# Antibody recognition of a Bradyrhizobium DUF7660 protein

The target was a DUF7660 domain-containing protein from Bradyrhizobium.

Target sequence: MGADMSHRLIDAAPSNASELSAYVESLREHLLAHPEEWEQVTLDQYLEAFAAVLRDHQGPSSLGQSRLLDGHERESMPYAVLARLLHAASIYE

Starting antibody Fv, numbered sequentially along its heavy (H:) and light (L:) chains: VH: QVQLQQSGPEVVKPGASVKMSCKASGYTFSKYKIHWVRQKPGQGLDWIGYIFPFVDLTDYDEKFKGKATLTSDTSTSTAYMELSSLRSEDTAVYYCARNARTRKRGRQFAYWGQGTLVTVSS VL: DIVMTQSPDSLAVSLGERVTMNCKSSQSLYDSEDKVDDLAWYQQKPGQSPKLLIYWANQRQSGVPDRFSGSGSGTDFTLTISSVQAEDVAVYYCQQSYYGFTFGGGTKLEIK

A model of the two together, with the target as the first chain:
């Protein structure tokens, strides 16, 4: 049950705002069903982790580029990359 | 105990590719980045890139894009680096390293593998 | 790109002497949100992997002897060994992690 929800989060690749919205709802559902898999369970903790994830995965610098950003504009982020960063914030320190 | 065990030395010819491994134990593999660092004989340390297995995200230093490919297998707790189109100047020891977990964000490399020597010779 | 410059390239000291070595970055490593400098020091003994000594410029990693200390902020950083021991023979590297990951060229410490 938890593993199945986690696999859906890993496999998802939203390509627009509507799909990203659905992804965020799935992330919320995962938190409610499996809070023990989250290290950041308060809003304050999650926001701090998400800010850290964003800073560690900045735009077009050599460090900020990733497989998910391949070929995209340096000052934009694909929805699929943003989804992965939102998910990583659940356990990012 | 956190341990990173790297694959053994490789001797290859110019133009070949090599894939080395870094097997992790003692922690939840997917939750930490694995960084890769090159050290040419008698020289300093060059950061290559990292993989973040939790979300399968990679990033590379510009000079290693197209040269290095980072992958991982969470089921075996193993990170991999493939180096392509090898030349004699790619002869080096290649390290894997894991980031720390500190109170905020651990960007420092707290744990290191023993290194994999790759020798590129004619 | 952030350039990291270490000095001196090498030094030789007697056992028990106090040693300092310097690391300078081409831009500030101070993160105003986390209120730390993203600067680490590593020790690499002959034939061994690097070992983390100091993080956030001045925080000693667990298990590192008290004789090692880090100081500095912004662009200028120093590693100090208060009383050098025989096992401290190594190359010492600084590393910035503020924007990307860049190592300094290293300072080789020898016992004369």
């Amino acid at each position: 049950m938890g593993a199945d929800m986690s696999h859906r989060l890993i496999d998802a690749a939203p390509s627009n705002a509507s799909e990203l919205s659905a992804y965020v709802e799935s992330l919320r559902e995962h938190l409610l069903a499996h809070p023990e898999e989250w290290e950041q369970v308060t809003l304050d903790q999650y926001l701090e982790a998400f800010a850290a994830v964003l800073r560690d995965h900045q735009g077009p610098s050599s460090l900020g580029q990733s497989r998910l950003l391949d070929g995209h504009e340096r000052e934009s982020m694909p929805y699929a990359v943003l989804a992965r960063l939102l998910h990583a914030a659940s356990i990012y320190e | 105990q956190v341990q990173l065990q790297q694959s053994g030395p490789e001797v290859v010819k110019p133009g070949a590719s090599v894939k080395m491994s870094c097997k992790a134990s003692g922690y939840t593999f997917s939750k930490y980045k694995i960084h890769w660092v090159r050290q040419k004989p008698g020289q300093g340390l060059d950061w290559i890139g990292y993989i973040f297995p939790f979300v399968d995200l990679t990033d590379y230093d510009e000079k290693f894009k197209g040269k290095a490919t980072l992958t991982s297998d969470t089921s075996t707790s193993t990170a991999y680096m493939e180096l392509s189109s090898l030349r004699s100047e790619d002869t080096a020891v290649y390290y894997c390293a894991r980031n720390a977990r500190t109170r905020k964000r651990g960007r420092q490399f707290a744990y290191w593998g023993q290194g994999t020597l790759v020798t590129v010779s004619s | 790109d952030i350039v990291m410059t270490q000095s001196p390239d090498s030094l030789a000291v007697s056992l028990g002497e106090r040693v300092t070595m310097n690391c300078k970055s081409s831009q500030s490593l101070y993160d105003s949100e986390d209120k730390v400098d993203d600067l680490a020091w590593y020790q690499q003994k002959p034939g061994q992997s690097p070992k983390l000594l100091i993080y956030w410029a001045n925080q000693r990693q667990s298990g590192v002897p008290d004789r090692f200390s880090g100081s500095g902020s912004g662009t200028d950083f120093t590693l100090t060994i208060s009383s050098v021991q025989a096992e401290d023979v190594a190359v010492y590297y600084c590393q910035q992690s503020y924007y990307g990951f860049t190592f300094g060229g290293g300072t080789k410490l020898e016992i004369k």

All structures and binding effects here were computed rather than measured, and they may be mistaken.

## Loop contacts around target Glu39, His57 and Gln58

The predicted affinity of the H:Arg101Phe + L:Tyr99Trp variant stayed level with that of the working design, the best so far and at this point the starting antibody. In CDR-H3, phenylalanine gave up salt bridges to target Glu39 and Glu93 and only grazed the latter. In CDR-L3, tryptophan rested on Gln58 as tyrosine had. New packing elsewhere may have offset the lost charge pairs. Neither substitution was kept.

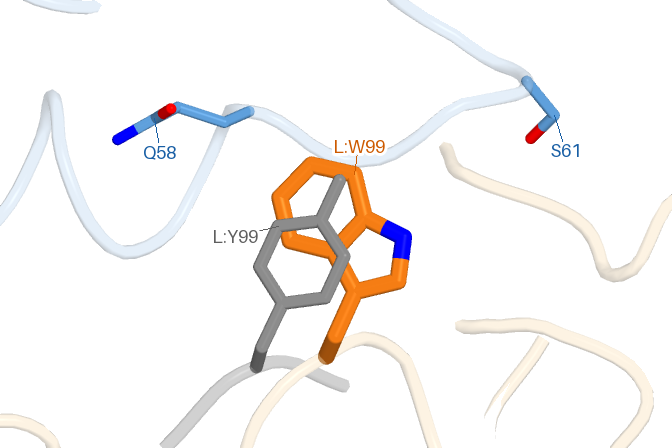
L:Tyr99Trp beside target Gln58 and Ser61, with the old side chain gray, the new one orange and target residues blue. These views use one predicted model apiece and draw its polar contacts as dashes; the text follows the consensus of the predictions, so the two can differ.

With H:Leu57Ile, the binder likely ranked alongside the working design. Leucine in CDR-H2 had packed against target His57, and its isomer kept that contact while also reaching Arg84. Either hydrophobic shape seemed to serve, and leucine stayed.

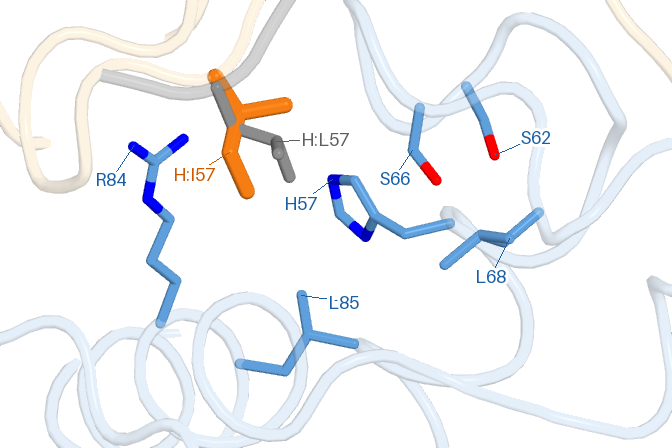
H:Leu57Ile with target His57, Ser62, Arg84 and Leu85.

For binding to the target, H:Thr102Arg + L:Glu33Phe was predicted to be beneficial. The CDR-H3 threonine had only brushed Glu93, whereas the longer, positive arginine formed a salt bridge with Glu39 and a hydrogen bond to the Ile91 backbone. In CDR-L1, phenylalanine exchanged a salt bridge to Arg55 for packing across helical Ala51, Ala52 and Arg55, a surface suited to a flat, nonpolar ring. L:Asp38 also replaced L:Asp34 as a partner of Arg55. Either substitution could have supplied the gain, and both entered the working design.

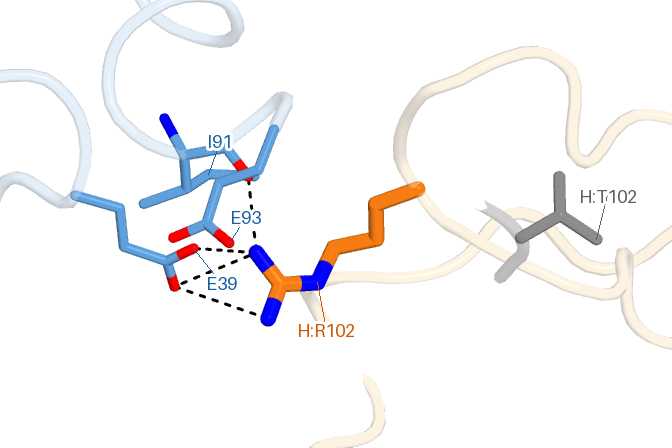
H:Thr102Arg near target Glu39, Ile91 and Glu93, with the old binder laid onto the new pose.

## CDR-H2 and its neighbors

The H:Phe52Ile variant looked like a worse binder than the working design in the prediction. Phenylalanine had spanned target Ala88 and Tyr92, but isoleucine reached only Tyr92. The pose shifted, H:Phe54 lost Ala88, and H:Val55 lost its packing on Arg84. The smaller, branched side chain probably could not cover the surface that held this loop against the helix, so phenylalanine was retained.

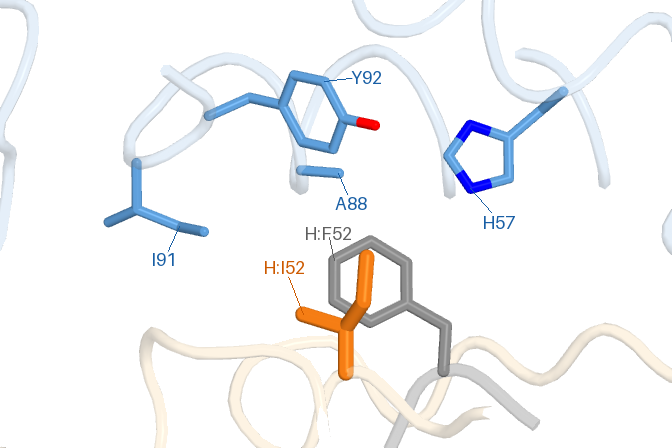
H:Phe52Ile with target His57, Ala88, Ile91 and Tyr92.

With H:Tyr50Ser + L:Phe101Ile, computed binding stayed put. The tyrosine had made only glancing contact with target His57, and serine made no steady contact. Neither residue at L:101 in CDR-L3 engaged the target. Little direct contact was at stake in this pose, which may explain the tolerance. The pair was set aside.

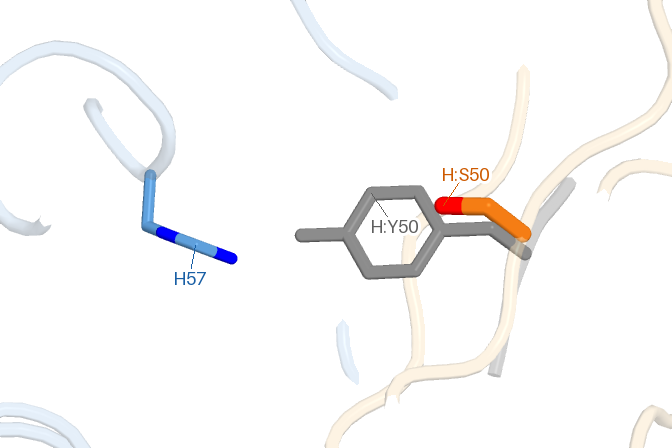
H:Tyr50Ser beside target His57.

H:Thr58Lys amounted to a neutral change in predicted binding. Threonine had no lasting contact with the target, and the longer lysine merely skimmed Ser61, finding no acidic partner for its charge. It was not adopted.

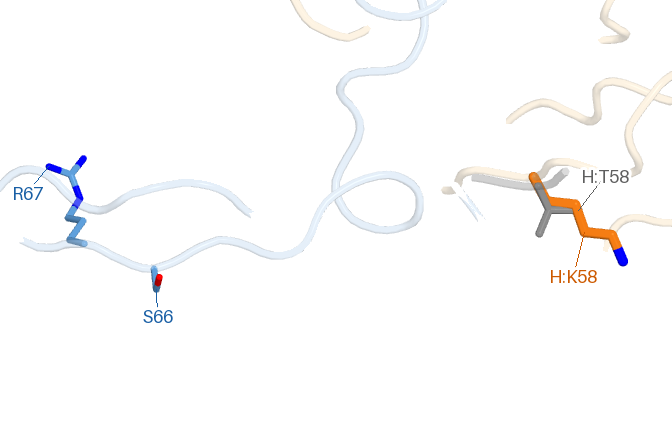
H:Thr58Lys with target Ser66 and Arg67.

The H:Thr58Ser variant's affinity also probably matched the working design's. Serine, like threonine, made no steady target contact. Together with the lysine result, this suggested that the side chain here contributed little, and threonine remained.

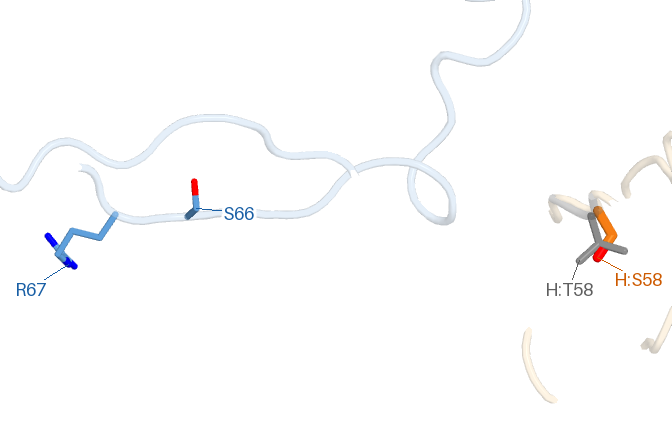
H:Thr58Ser with target Ser66 and Arg67.

## The target loop from His57 to Ser62

With L:Gly100Leu, the binder likely ranked above the working design. Glycine in CDR-L3 had scarcely reached target Gly59 and Pro60, whereas leucine packed against both, and H:Asp59 gained contact with Gly59. A glycine–proline segment offers exposed backbone and a nonpolar ring, which a hydrophobic side chain can cover. That packing apparently outweighed the loss of hydrogen bonds from H:Val55 to Arg84 and from H:Arg103 to Glu93. Leucine was carried forward.

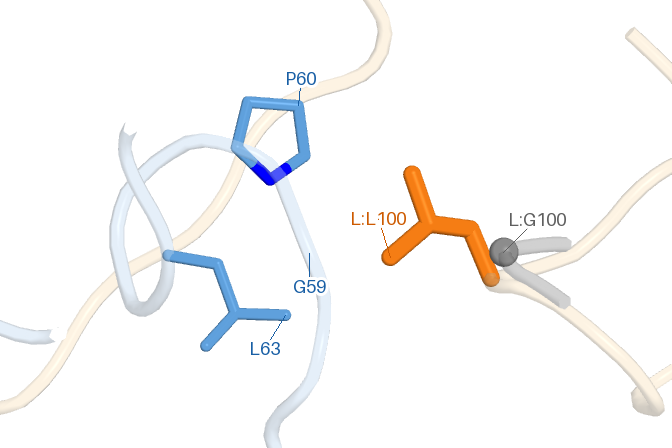
L:Gly100Leu with target Gly59, Pro60 and Leu63.

H:Lys31His + H:Lys33Asp + L:Phe101Tyr was beneficial for modelled binding. In CDR-H1, histidine replaced a salt bridge to Glu39 with a hydrogen bond and still packed on Ile91. Aspartate preserved lysine's hydrogen bond and packing with His57 but lost the bond to Tyr92. L:101 remained out of contact.

Elsewhere, H:Phe52 gained Val53 and H:Arg101 engaged target Asp56 and Tyr92, while H:Arg102 lost its bonds to Glu39 and Ile91. Removing two lysines may have eased repulsion near the arginine-rich CDR-H3, although no single substitution could be credited. All three joined the working design.

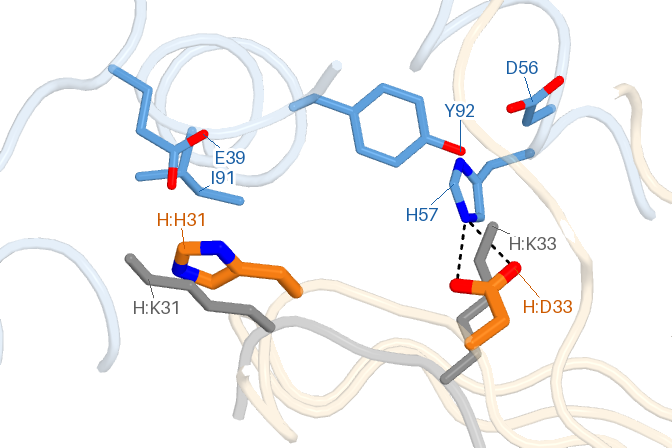
H:Lys31His and H:Lys33Asp with target Glu39, Asp56, His57, Ile91 and Tyr92.

The H:Phe52Trp + L:Ser97Asn variant was predicted to be a far worse binder than the working design. Tryptophan touched the same residues as phenylalanine: Val53, His57, Ala88 and Tyr92. The CDR-L3 serine had lightly touched Arg55, and asparagine held no steady contact. Meanwhile, H:Asp33, H:Thr58 and H:Asp59 each lost a contact with the target loop. The larger ring may have displaced its neighbors, but the asparagine could also have been responsible. Both were discarded.

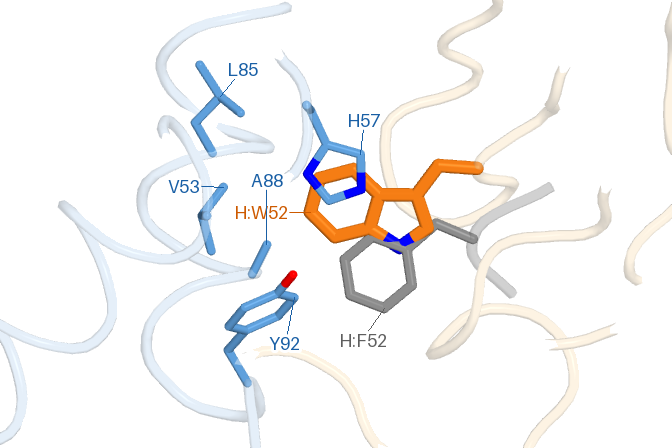
H:Phe52Trp among target Val53, His57, Leu85, Ala88 and Tyr92.

Predicted binding held steady with H:Arg103Glu. This CDR-H3 position had met target Glu93 through a hydrogen bond between backbones, and with glutamate it had no stable contact. Neither that bond nor the positive charge appeared essential at this stage. Arginine was left in place.

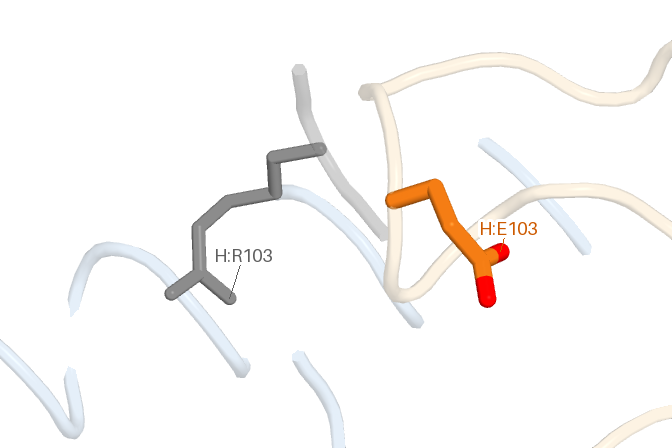
H:Arg103Glu, with the old binder laid onto the new pose and no target residue close enough to draw.

H:Tyr50His + H:Thr58Ile + H:Asp59Val, all in the CDR-H2 region, was a large predicted setback. Tyrosine by now packed on target His57, which histidine only grazed. The backbone hydrogen bond at H:58 moved from Ser61 to Ser62. Aspartate had lain against Gly59, Pro60 and Ser61 and hydrogen-bonded to both the backbone and side chain of Ser61, while valine retained only packing on Ser61. Losing this polar anchor was a plausible cause, since H:50 and H:58 had tolerated other changes earlier, but it was not tested alone. The variant was dropped.

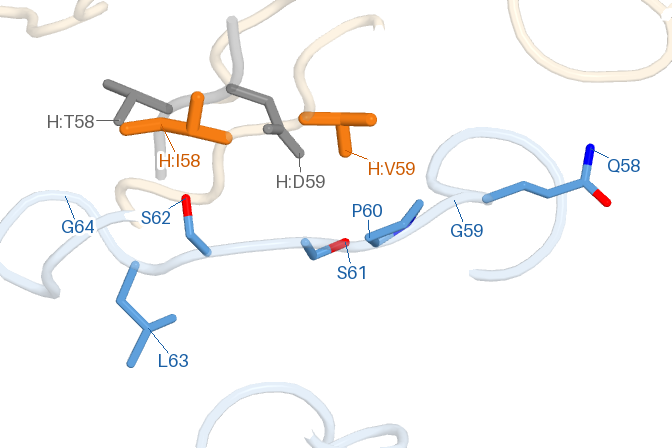
H:Thr58Ile and H:Asp59Val along the target loop from Gln58 to Gly64.

## Target Arg55, Asp56 and Tyr92

The L:Asp31Gln variant's affinity probably sank below the working design's. The CDR-L1 aspartate had formed a salt bridge with Arg55, whereas neutral glutamine could only lean against it, and L:Phe33 lost Ala52. This single substitution suggested that the negative charge mattered, and aspartate was kept.

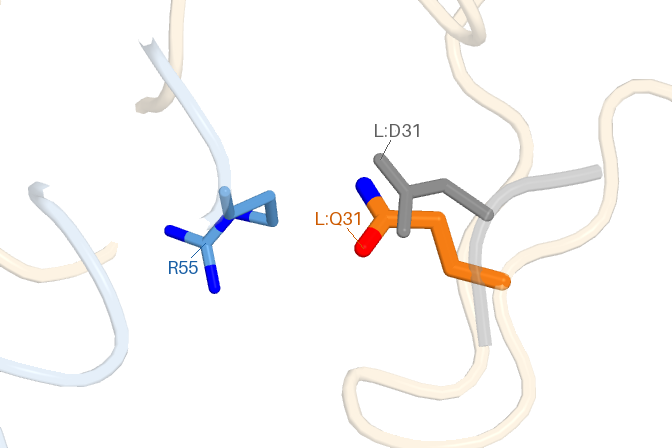
L:Asp31Gln beside target Arg55.

With H:Tyr50Gly + H:Leu57Val + H:Arg107Leu, the binder likely ranked far below the working design. Both shortened CDR-H2 residues lost their packing on target His57. In CDR-H3, leucine still touched target Asp56 but could not form arginine's salt bridge. It removed a like-charge approach to Arg55, yet H:Arg105 took up both that approach and the bridge. H:Asp59 also lost packing on Pro60 and Ser61. The combined losses probably loosened the interface, though their shares were unknown, and none of the three was retained.

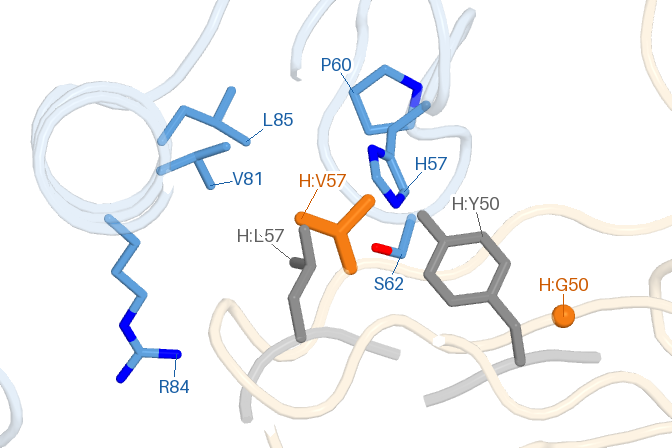
H:Tyr50Gly and H:Leu57Val with target His57, Pro60, Ser62 and Arg84.

For binding to the target, H:Asn99Arg was expected to be beneficial. Asparagine in CDR-H3 had made no steady contact, while arginine reached far enough to hydrogen-bond to Tyr92. H:Arg101 left target Asp56 and Tyr92 for a salt bridge with Glu93. A long, positive hydrogen-bond donor plausibly suited this acidic neighborhood, and it was adopted.

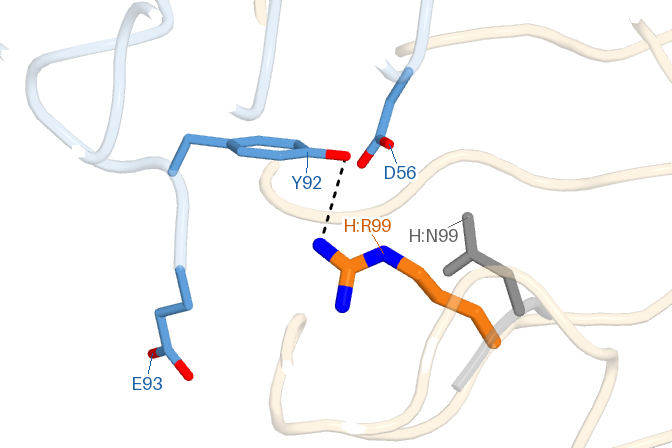
H:Asn99Arg with target Asp56, Tyr92 and Glu93.

## What the target asks of a binder

The best design combined H:Lys31His + H:Lys33Asp + H:Asn99Arg + H:Thr102Arg + L:Glu33Phe + L:Gly100Leu + L:Phe101Tyr. It was predicted to bind far better than the starting antibody, with a confidently modelled interface.

Final sequence: VH: QVQLQQSGPEVVKPGASVKMSCKASGYTFSHYDIHWVRQKPGQGLDWIGYIFPFVDLTDYDEKFKGKATLTSDTSTSTAYMELSSLRSEDTAVYYCARRARRRKRGRQFAYWGQGTLVTVSS VL: DIVMTQSPDSLAVSLGERVTMNCKSSQSLYDSFDKVDDLAWYQQKPGQSPKLLIYWANQRQSGVPDRFSGSGSGTDFTLTISSVQAEDVAVYYCQQSYYLYTFGGGTKLEIK

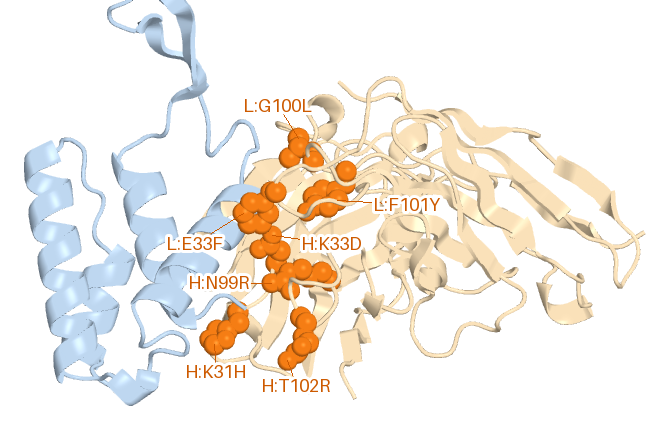
The final complex, with the target pale blue, the binder pale orange and side chains that differ from the start shown as orange spheres.

The predictions favored a nonpolar core, with H:Phe52 covering target Val53, His57, Ala88 and Tyr92, and H:Phe54 and H:Val55 lying along the adjoining helix. Target His57 was held by a hydrogen bond from H:Asp33 and packing from H:Tyr50 and H:Leu57, while H:Asp59 anchored Ser61. Leucine was preferred to glycine at L:100, although its packing on Gly59 and Pro60 was not evident in the final model.

Around this core, the predictions favored complementary charge. Target Arg55 paired with L:Asp31 and L:Asp38, with L:Phe33 covering the neighboring alanines. Arginines at H:99, H:101 and H:107 met target Tyr92, Glu93 and Asp56, respectively.

The clearest changes to avoid were shrinking H:Phe52 to isoleucine and neutralizing L:Asp31. Tryptophan at H:52, valine at H:59 and stripping the packing around target His57 also warranted caution, though each appeared only among combined substitutions.